The binder covers a long helical stretch of restriction endonuclease subunit S, a bacterial protein, along with neighboring residues that include some near the start of the chain. Much of this surface is hydrophobic, with glutamates and arginines set among the nonpolar side chains.

The target's sequence: MSHINDLLNRLCPEGVERRPIGDWADLVRGHSMPKTDFTTTGVGAIHYGQIYTYYGTWTTQTISHVAAETAARLAKVNPGDLIITNTSENLNDVGKAVAWLGPQQIVTGGHASVLKHSQDPKFLAYWFQTPDFALQKRSLATGTKVIDVSAANLTKISVPLPPLDVQRAIADILDTFAKLEAELEAELRSRRAQYRHYRDELFTFREREREREREMGDHG

The starting design, a 64-residue minibinder with three helices: SLLEEFREELEELKKSPPENSEVYFIQLEKLFKRFKKAFKKLADSLFSGDPDSVFVLIEEFFDF

The two are predicted to dock like this:
């Protein structure tokens, strides 16, 4: 309740200041990190493909690692940085972002940029999911079969930047909803397997009924 | 609040699920779709910078 009142009191009636990313952040392009570089243990690593297939809005752990020697030549991701994809097979997915909120420095590879900033990382990660970002990236994306939004073009994206305490309040609200979304998704996933099994049993039963009917007709 | 209503509805479905698993899955899918629509609407409002729309949705979601 109190942080909601703080949010309401601090909202600007004339709108929130919008600033291009290049004015308040640095984007560091990643270097090639093929999946063959992965090791069982080592420095945490986020591959751009995993941003599309595994990670949500933010994470404190990585599913992949690289050797320390490999990590030394890769783009560094500190707690609070975002990793934003530069390359996808479709326009809707390109520019997907994950906030790294784990305590260790990790690394990322090519086809991704690291956003270095002083804003609220969850606020930014949620903002990159908005239609506002989607609309702006359309004019900045290039290519047809492989869609690209360069780090240089990402710096041109205008982001609404309310005061930091407002950013945190917005992020907290959205995070609460995202947790319930994850619970719903998990329950649906669990029940989808049960639903498919039930459907398969009904199909098998109906096939047995048809076989019996054919056999009875053949004898009659 | 609207958020609490969604949470309560999910918990009630999990506690007392329909006996038919197909019905349960369909009910969960409908709840999820309603939730995603509400979530998107809230997110769009929070990022809009329009205090009137933010005030209305915050009140709706949190019984402000």
């Amino acid at each position: 309740m109190s942080h909601i009142n703080d949010l309401l009191n601090r909202l600007c009636p004339e709108g929130v200041e919008r600033r291009p990313i290049g004015d308040w952040a640095d984007l560091v392009r990643g270097h090639s990190m093929p999946k063959t570089d992965f090791t069982t243990t080592g420095v945490g690593a986020i591959h751009y493909g995993q941003i599309y297939t595994y990670y949500g809005t933010w994470t404190t752990q990585t599913i992949s690692h690289v050797a320390a020697e490999t990590a030394a030549r890769l783009a560094k991701v500190n707690p609070g940085d975002l990793i934003i994809t530069n390359t996808s097979e479709n326009l809707n997915d390109v520019g997907k972002a994950v906030a790294w909120l784990g305590p260790q420095q990790i690394v990322t590879g090519g086809h991704a940029s690291v956003l270095k900033h002083s804003q609220d990382p969850k606020f930014l990660a949620y903002w990159f999911q908005t239609p506002d970002f989607a609309l702006q990236k359309r004019s900045l994306a290039t290519g047809t079969k492989v869609i690209d939004v360069s780090a240089a073009n990402l710096t041109k994206i205008s982001v609404p930047l309310p005061p930091l305490d407002v950013q945190r309040a917005i992020a907290d609200i959205l995070d609460t909803f995202a947790k319930l979304e994850a619970e719903l998704e998990a329950e649906l996933r669990s029940r989808r397997a049960q639903y498919r099994h039930y459907r398969d049993e009904l199909f098998t039963f109906r096939e047995r009924e048809r076989e019996r009917e054919r056999e009875m007709g053949d004898h009659g | 609040s609207l958020l609490e209503e969604f949470r309560e509805e999910l918990e009630e479905l999990k506690k007392s699920p329909p006996e038919n698993s197909e019905v349960y899955f369909i009910q969960l899918e409908k709840l999820f779709k309603r939730f995603k629509k509400a979530f998107k609407k809230l997110a769009d409002s929070l990022f809009s910078g329009d205090p009137d729309s933010v005030f209305v949705l915050i009140e709706e979601f949190f019984d402000f």

All structures and binding effects described here come from prediction, not from measurement. Every substitution is in the binder, and each candidate is made from, and compared with, the best design so far.

What happens with asparagine in place of Phe6 and leucine in place of Phe39? Predicted affinity falls sharply, and no reliable complex emerges. Phe6, in the first helix, only grazes the target's Leu180, whereas Phe39, in the second, lies against the target's Leu174, Phe177, Ala178 and Glu181. Leucine may fill that site less well, though a polar residue at position 6 could also unsettle the binder.

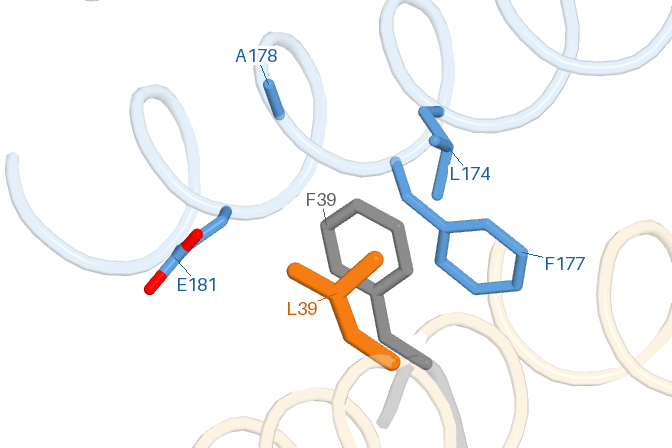
Leucine in place of Phe39 beside the target's Leu174, Phe177, Ala178 and Glu181, with the old side chain gray, the new one orange and target residues blue. Here and below, any dashes link polar atoms that lie close in one sampled model; the discussion ignores those that don't recur across predictions.

How does the binder fare with histidine in place of Lys14 and tryptophan in place of Leu46? It underperforms badly in silico, with no dependable binding position. Lys14, in the first helix, normally rests on the target's Glu187, and Leu46, in the second, fits against the target's Ile170, Ile173 and Leu174. Tryptophan may be too bulky for that aliphatic patch, but the two effects cannot be separated.

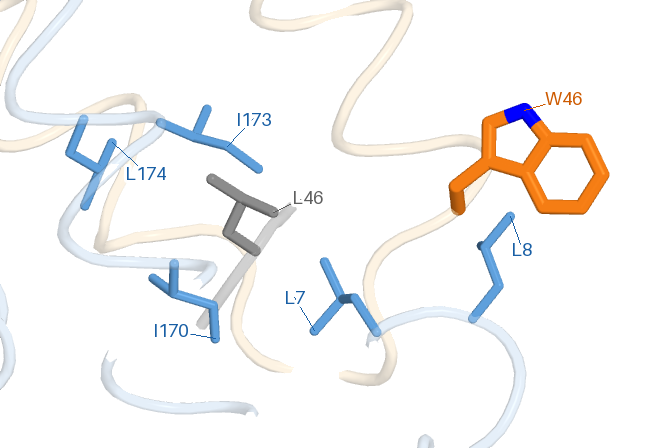
Tryptophan in place of Leu46, overlaid on the earlier pose, near the target's Ile170, Ile173 and Leu174.

What about phenylalanine in place of Lys14, with valine in place of Phe61? Predicted binding is much weaker. Phe14 still meets the target's Glu187, and Val61, in the third helix, still meets the target's Phe177. The binder's Glu29 gains a salt bridge to Arg192, while its Pro51 and Val54 leave the target's Leu11. Losing a positive charge near a glutamate and a ring beside Phe177 could both matter.

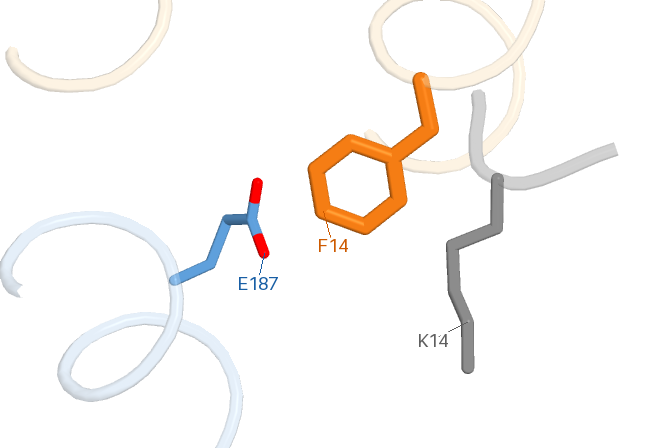
Phenylalanine in place of Lys14, next to the target's Glu187.

What follows from valine in place of Leu10 and leucine in place of Lys36? The pair is predicted to be very damaging, and the model cannot place the binder with confidence. Leu10, in the first helix, ordinarily covers the target's Leu184, and Lys36, in the second, just reaches the target's Glu181. Valine is shorter and less suited to a helix, while leucine cannot complement an acid, so either could be responsible.

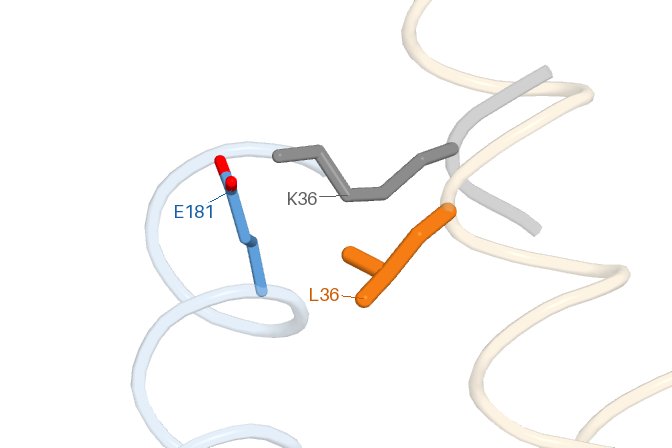
Leucine in place of Lys36, near the target's Glu181.

How does histidine in place of Lys14 do alongside lysine in place of Tyr24? Predicted affinity falls. His14 trades the target's Glu187 for packing and a hydrogen bond with Arg191. Tyr24, in the second helix, hydrogen-bonds to Glu187 and leans on Arg191, but Lys24 makes no lasting contact. The first helix also shifts, taking the binder's Leu3 off the target's Phe177 and its Leu10 off Leu184, which may outweigh the new bond.

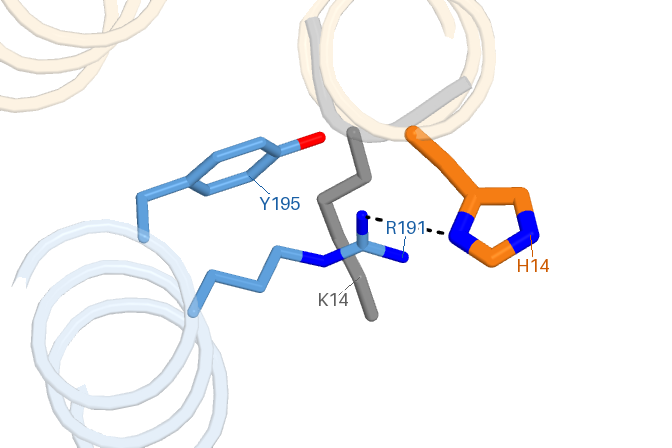
Histidine in place of Lys14, with the old binder overlaid on the new pose, near the target's Arg191 and Tyr195.

What is the effect of methionine in place of Glu11 and glycine in place of Glu22? Both together are predicted to be tolerated, without gain. Met11, in the first helix, removes a like charge near the target's Glu183 but finds no steady partner. Gly22, in the second, gives up packing on the target's Tyr195 and only brushes Tyr198. Either both positions matter little or their effects cancel.

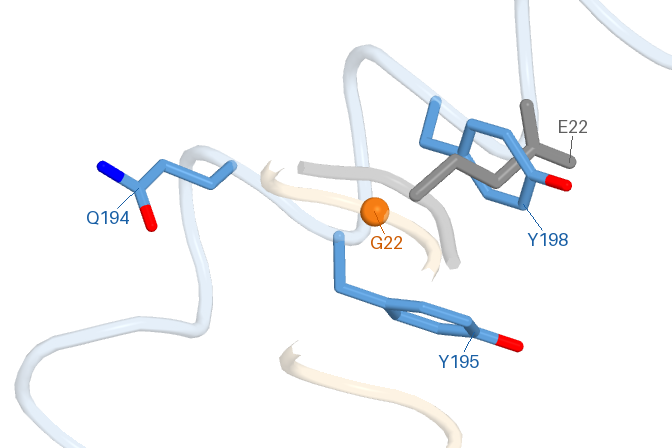
Glycine in place of Glu22, near the target's Gln194, Tyr195 and Tyr198.

How does a candidate with tyrosine in place of Lys14 and valine in place of Leu46 compare? It falls far behind in silico and yields no trustworthy pose. The lysine beside the target's Glu187 is gone again, and valine may be too short to span the target's Ile170, Ile173 and Leu174. Neither substitution is tested alone.

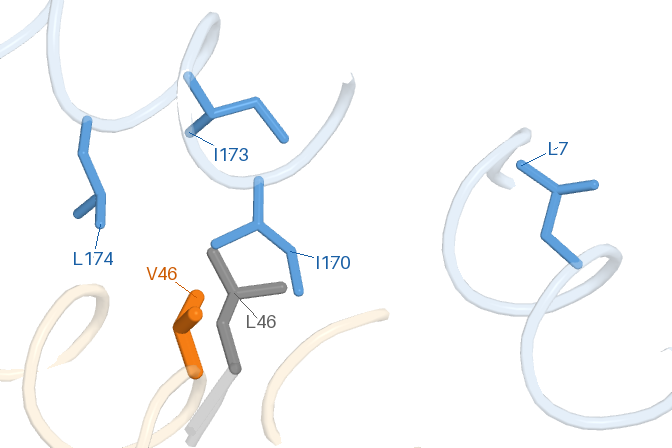
Valine in place of Leu46, beside the target's Ile170, Ile173 and Leu174.

What comes of glycine in place of Leu42 and phenylalanine in place of Leu46? Predicted binding weakens greatly, and the pose is uncertain. Glycine removes the side chain resting on the target's Phe177 and may loosen the second helix. Position 46 has now featured in steep predicted losses with both larger and smaller residues, suggesting that leucine's shape suits it, although another substitution is always present.

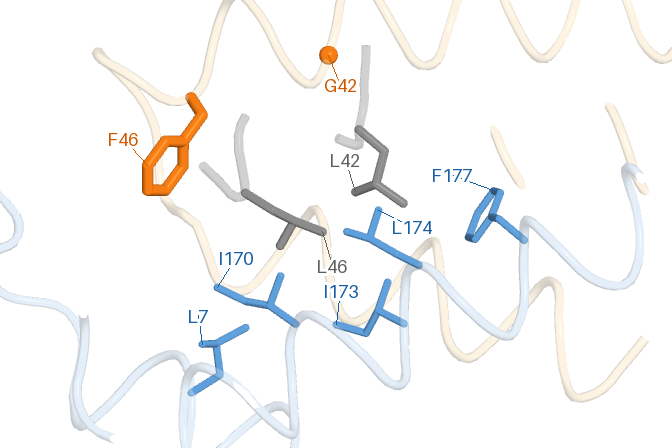
Phenylalanine in place of Leu46 and glycine in place of Leu42, overlaid on the earlier pose, near the target's Ile170, Ile173, Leu174 and Phe177.

What do glutamate in place of Leu3 and tryptophan in place of Glu22 bring? This candidate underperforms in silico. Glu3, early in the first helix, keeps the target's Phe177 and adds Thr176, while Trp22 keeps Tyr195 but loses Tyr198. The binder's Arg7 gains packing on Leu180 and a salt bridge to Glu183. Holding a charge against an aromatic ring may cost more than these contacts return.

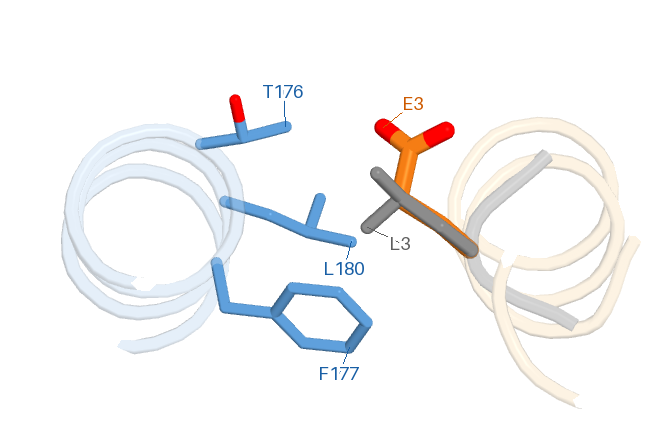
Glutamate in place of Leu3, beside the target's Thr176, Phe177 and Leu180.

What happens with phenylalanine in place of Leu3 and glutamate in place of Tyr24? Predicted affinity rises, and both substitutions carry forward in the new best design so far. Where leucine reaches only the target's Phe177, Phe3 also covers Thr176 and Leu180, a largely nonpolar patch suited to a broad ring. Glu24 gives up the tyrosine's contacts with Glu187 and Arg191. Elsewhere, the binder's Arg7 pairs with Glu183, its Leu10 reaches Glu187, and its Leu13 forms a backbone hydrogen bond to Arg191. A better-seated first helix is a plausible explanation, with the credit undivided.

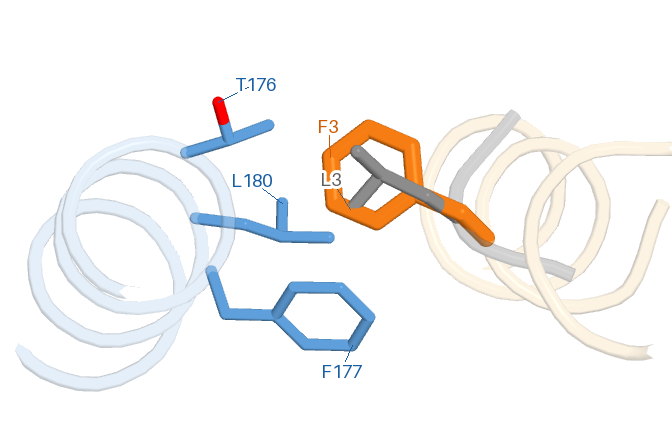
Phenylalanine in place of Leu3, beside the target's Thr176, Phe177 and Leu180.

Do aspartate in place of Glu19 and methionine in place of Phe64 matter? Predicted binding is about the same. Glu19, in a loop, scarcely touches the target's Tyr198, and Phe64, at the binder's end, rests on the target's Ile4 and Leu8. Neither replacement holds a steady contact, so these edges seem to contribute little.

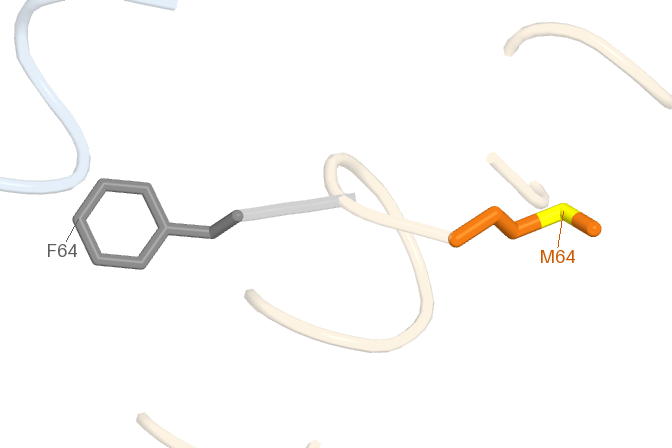
Methionine in place of Phe64, with the old binder overlaid on the new pose and no target residue near enough to draw.

How does the design respond to tyrosine in place of Phe32 and phenylalanine in place of Gly49? The pair is predicted to be advantageous, and both are kept in the best design so far. Tyr32, in the second helix, preserves the ring's packing on the target's Leu184, Glu185 and Leu188 and adds a hydrogen bond to Glu185. Gly49, in a loop, hardly meets the target, but Phe49 nestles among its Val16, Phe123, Pro160, Pro162 and Ile170. The binder's Pro51 and Phe64 lose contact with the target's Pro13 and Leu8, respectively. The new hydrophobic packing, the added bond or both could explain the gain.

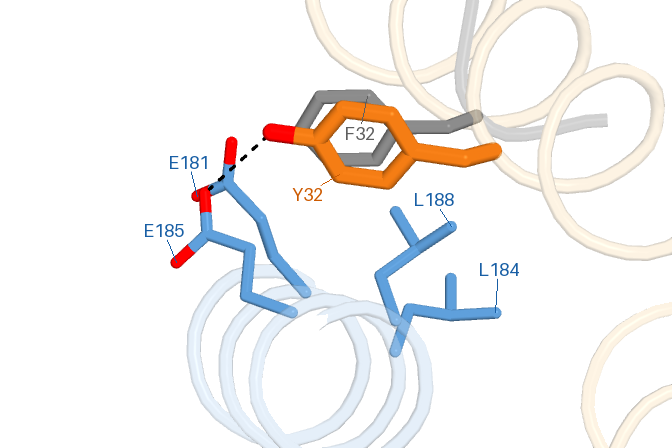
Tyrosine in place of Phe32, among the target's Glu181, Leu184, Glu185 and Leu188.

What about proline in place of Glu22 and glutamine in place of Glu24? Predicted affinity holds level, so neither is adopted. Pro22 keeps the target's Tyr195 and adds Tyr198, while Gln24, like the glutamate, only skims Arg191. Negative charge appears unnecessary at these positions.

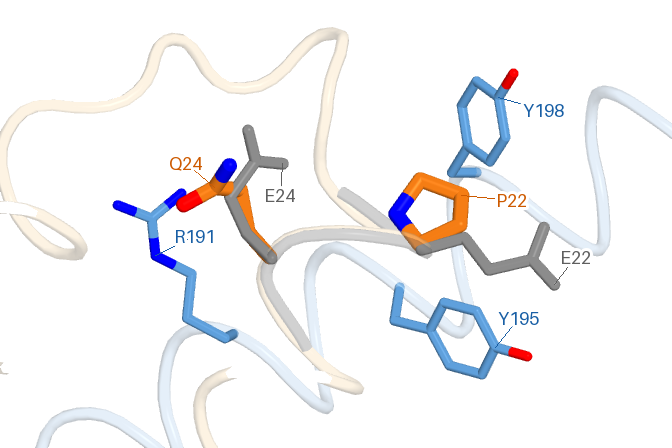
Proline in place of Glu22 and glutamine in place of Glu24, near the target's Arg191, Tyr195 and Tyr198.

What results from lysine in place of Glu19 and isoleucine in place of Phe25? The candidate roughly matches the best design so far in silico. Lys19 has no stable partner. Ile25, in the second helix, loses the target's Leu188 but retains Arg191, Arg192 and Tyr195, and the binder's Pro18 picks up Gln194. A smaller hydrophobic side chain seems adequate here.

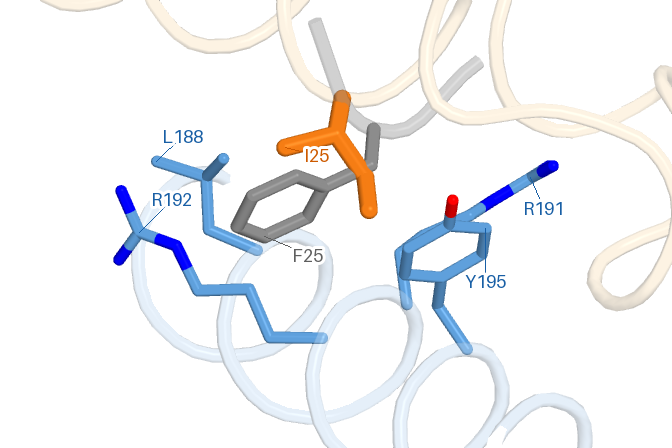
Isoleucine in place of Phe25, among the target's Leu188, Arg191, Arg192 and Tyr195.

How do lysine in place of Glu29 and isoleucine in place of Val54 fare? They are predicted to be tolerated, with no clear benefit. Glu29, in the second helix, grazes the target's Leu188 and Arg192, whereas Lys29 settles on Leu188. Ile54, in the third, just reaches the target's Ile4 and Leu8, where valine has no steady contact. These additions are probably too marginal to count.

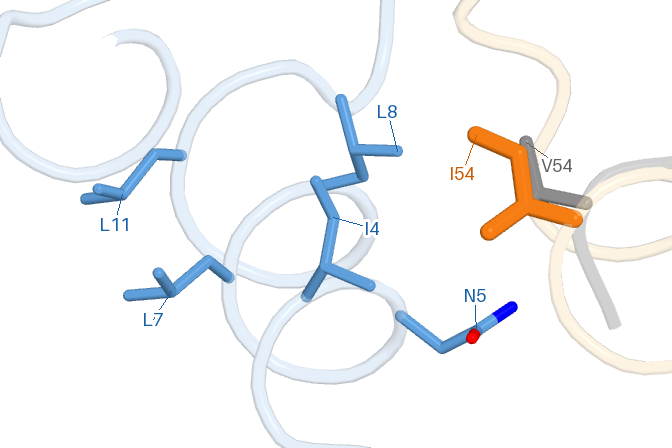
Isoleucine in place of Val54, near the target's Ile4, Leu7, Leu8 and Leu11.

What is the outcome with arginine in place of Lys36 and serine in place of Ala43? Predicted binding is essentially unchanged. Arg36 packs less against the target's Glu181 but preserves the salt bridge that lysine now makes, so either positive residue seems to serve. Ser43, in the second helix, adds only a glancing touch on the target's Thr130 to alanine's faint contact with Leu174.

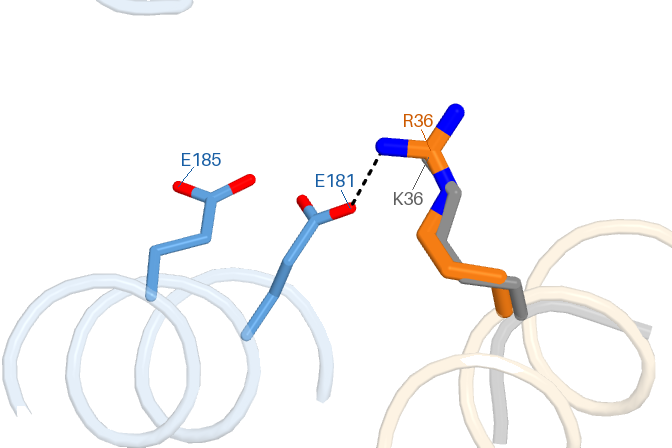
Arginine in place of Lys36, near the target's Glu181 and Glu185.

What follows from tyrosine in place of Phe3 and glycine in place of Leu10? Predicted affinity drops steeply. Tyr3 keeps the same target partners, but Gly10 loses leucine's packing on the target's Glu183, Leu184 and Glu187, leaving only a faint touch on Leu184. The binder also loses Arg7's salt bridge, Leu31's contact with Leu184 and Tyr32's hydrogen bond. A gap at position 10 is the likelier cause, though unproven.

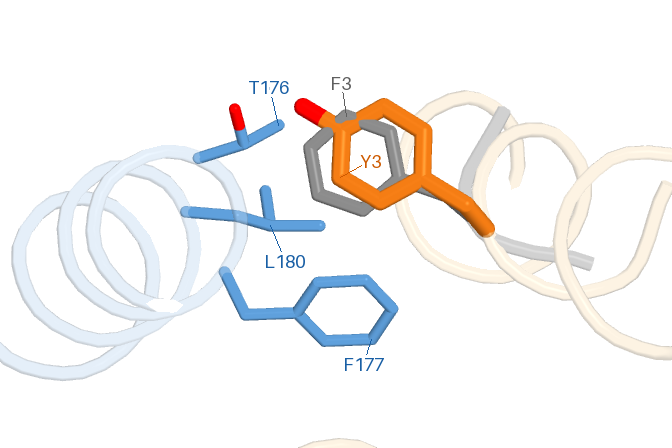
Tyrosine in place of Phe3, beside the target's Thr176, Phe177 and Leu180.

What do arginine in place of Leu10 and aspartate in place of Glu22 do? They are predicted to be severely damaging. Asp22 still meets the target's Tyr195. Arg10 stays on Leu184 and forms a salt bridge to Glu183, but leaves Glu187. The binder's Arg7 loses its own bridge to Glu183, and its Ser16 loses a backbone hydrogen bond to Arg191. The new ion pair seems merely to replace an old one while putting charge where leucine fits.

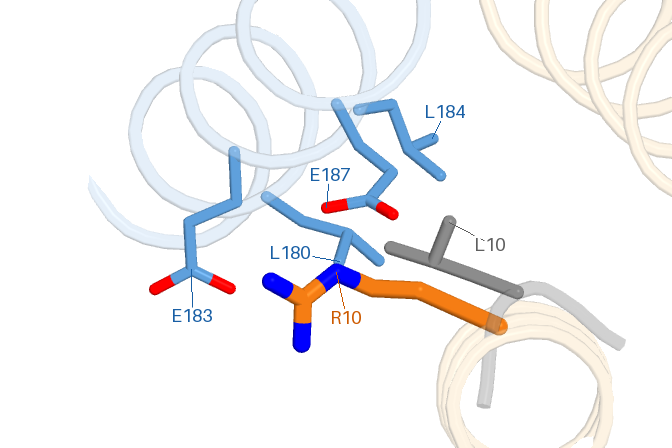
Arginine in place of Leu10, among the target's Leu180, Glu183, Leu184 and Glu187.

The best design overall carries phenylalanine in place of Leu3, glutamate in place of Tyr24, tyrosine in place of Phe32 and phenylalanine in place of Gly49. It far outperforms the starting design in silico, with a confidently modelled interface.

Its sequence: SLFEEFREELEELKKSPPENSEVEFIQLEKLYKRFKKAFKKLADSLFSFDPDSVFVLIEEFFDF

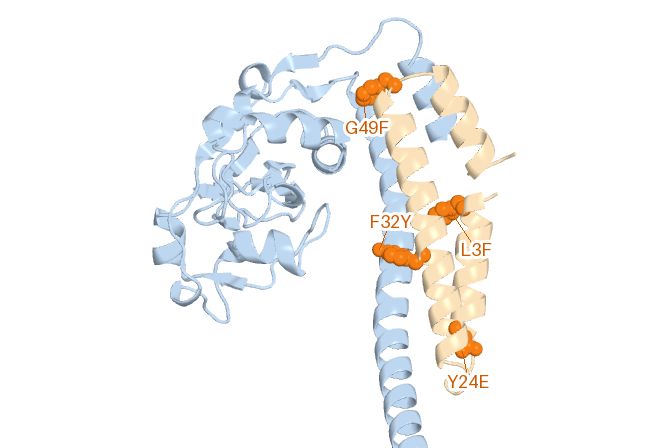
The whole final complex, with the target pale blue, the binder pale orange and side chains that differ from the start as orange spheres.

For this target, the predictions favor continuous hydrophobic cover along the helix from Ile170 to Leu188. The binder supplies it with rings at positions 3, 35, 39 and 61 around the target's Phe177, leucines at 10 and 31 on Leu184, and leucines at 42 and 46 toward Ile173. Binder Phe47 and Phe49 extend that cover to the target's Phe123 and its neighbors. Along the polar rim, the favored design has tyrosine at 32 for the target's Glu185, positive residues at 7, 14 and 36 near its glutamates, and backbone hydrogen bonds to its Arg191. Binder positions 19, 29, 54 and 64 appear forgiving.

Since substitutions come in pairs, individual preferences remain inferences. Even so, the predictions argue against replacing the binder's Leu10, Lys14 or Leu46, shrinking its Phe39, Leu42 or Phe61, putting charge at position 3, or trading hydrophobic fit for a salt bridge.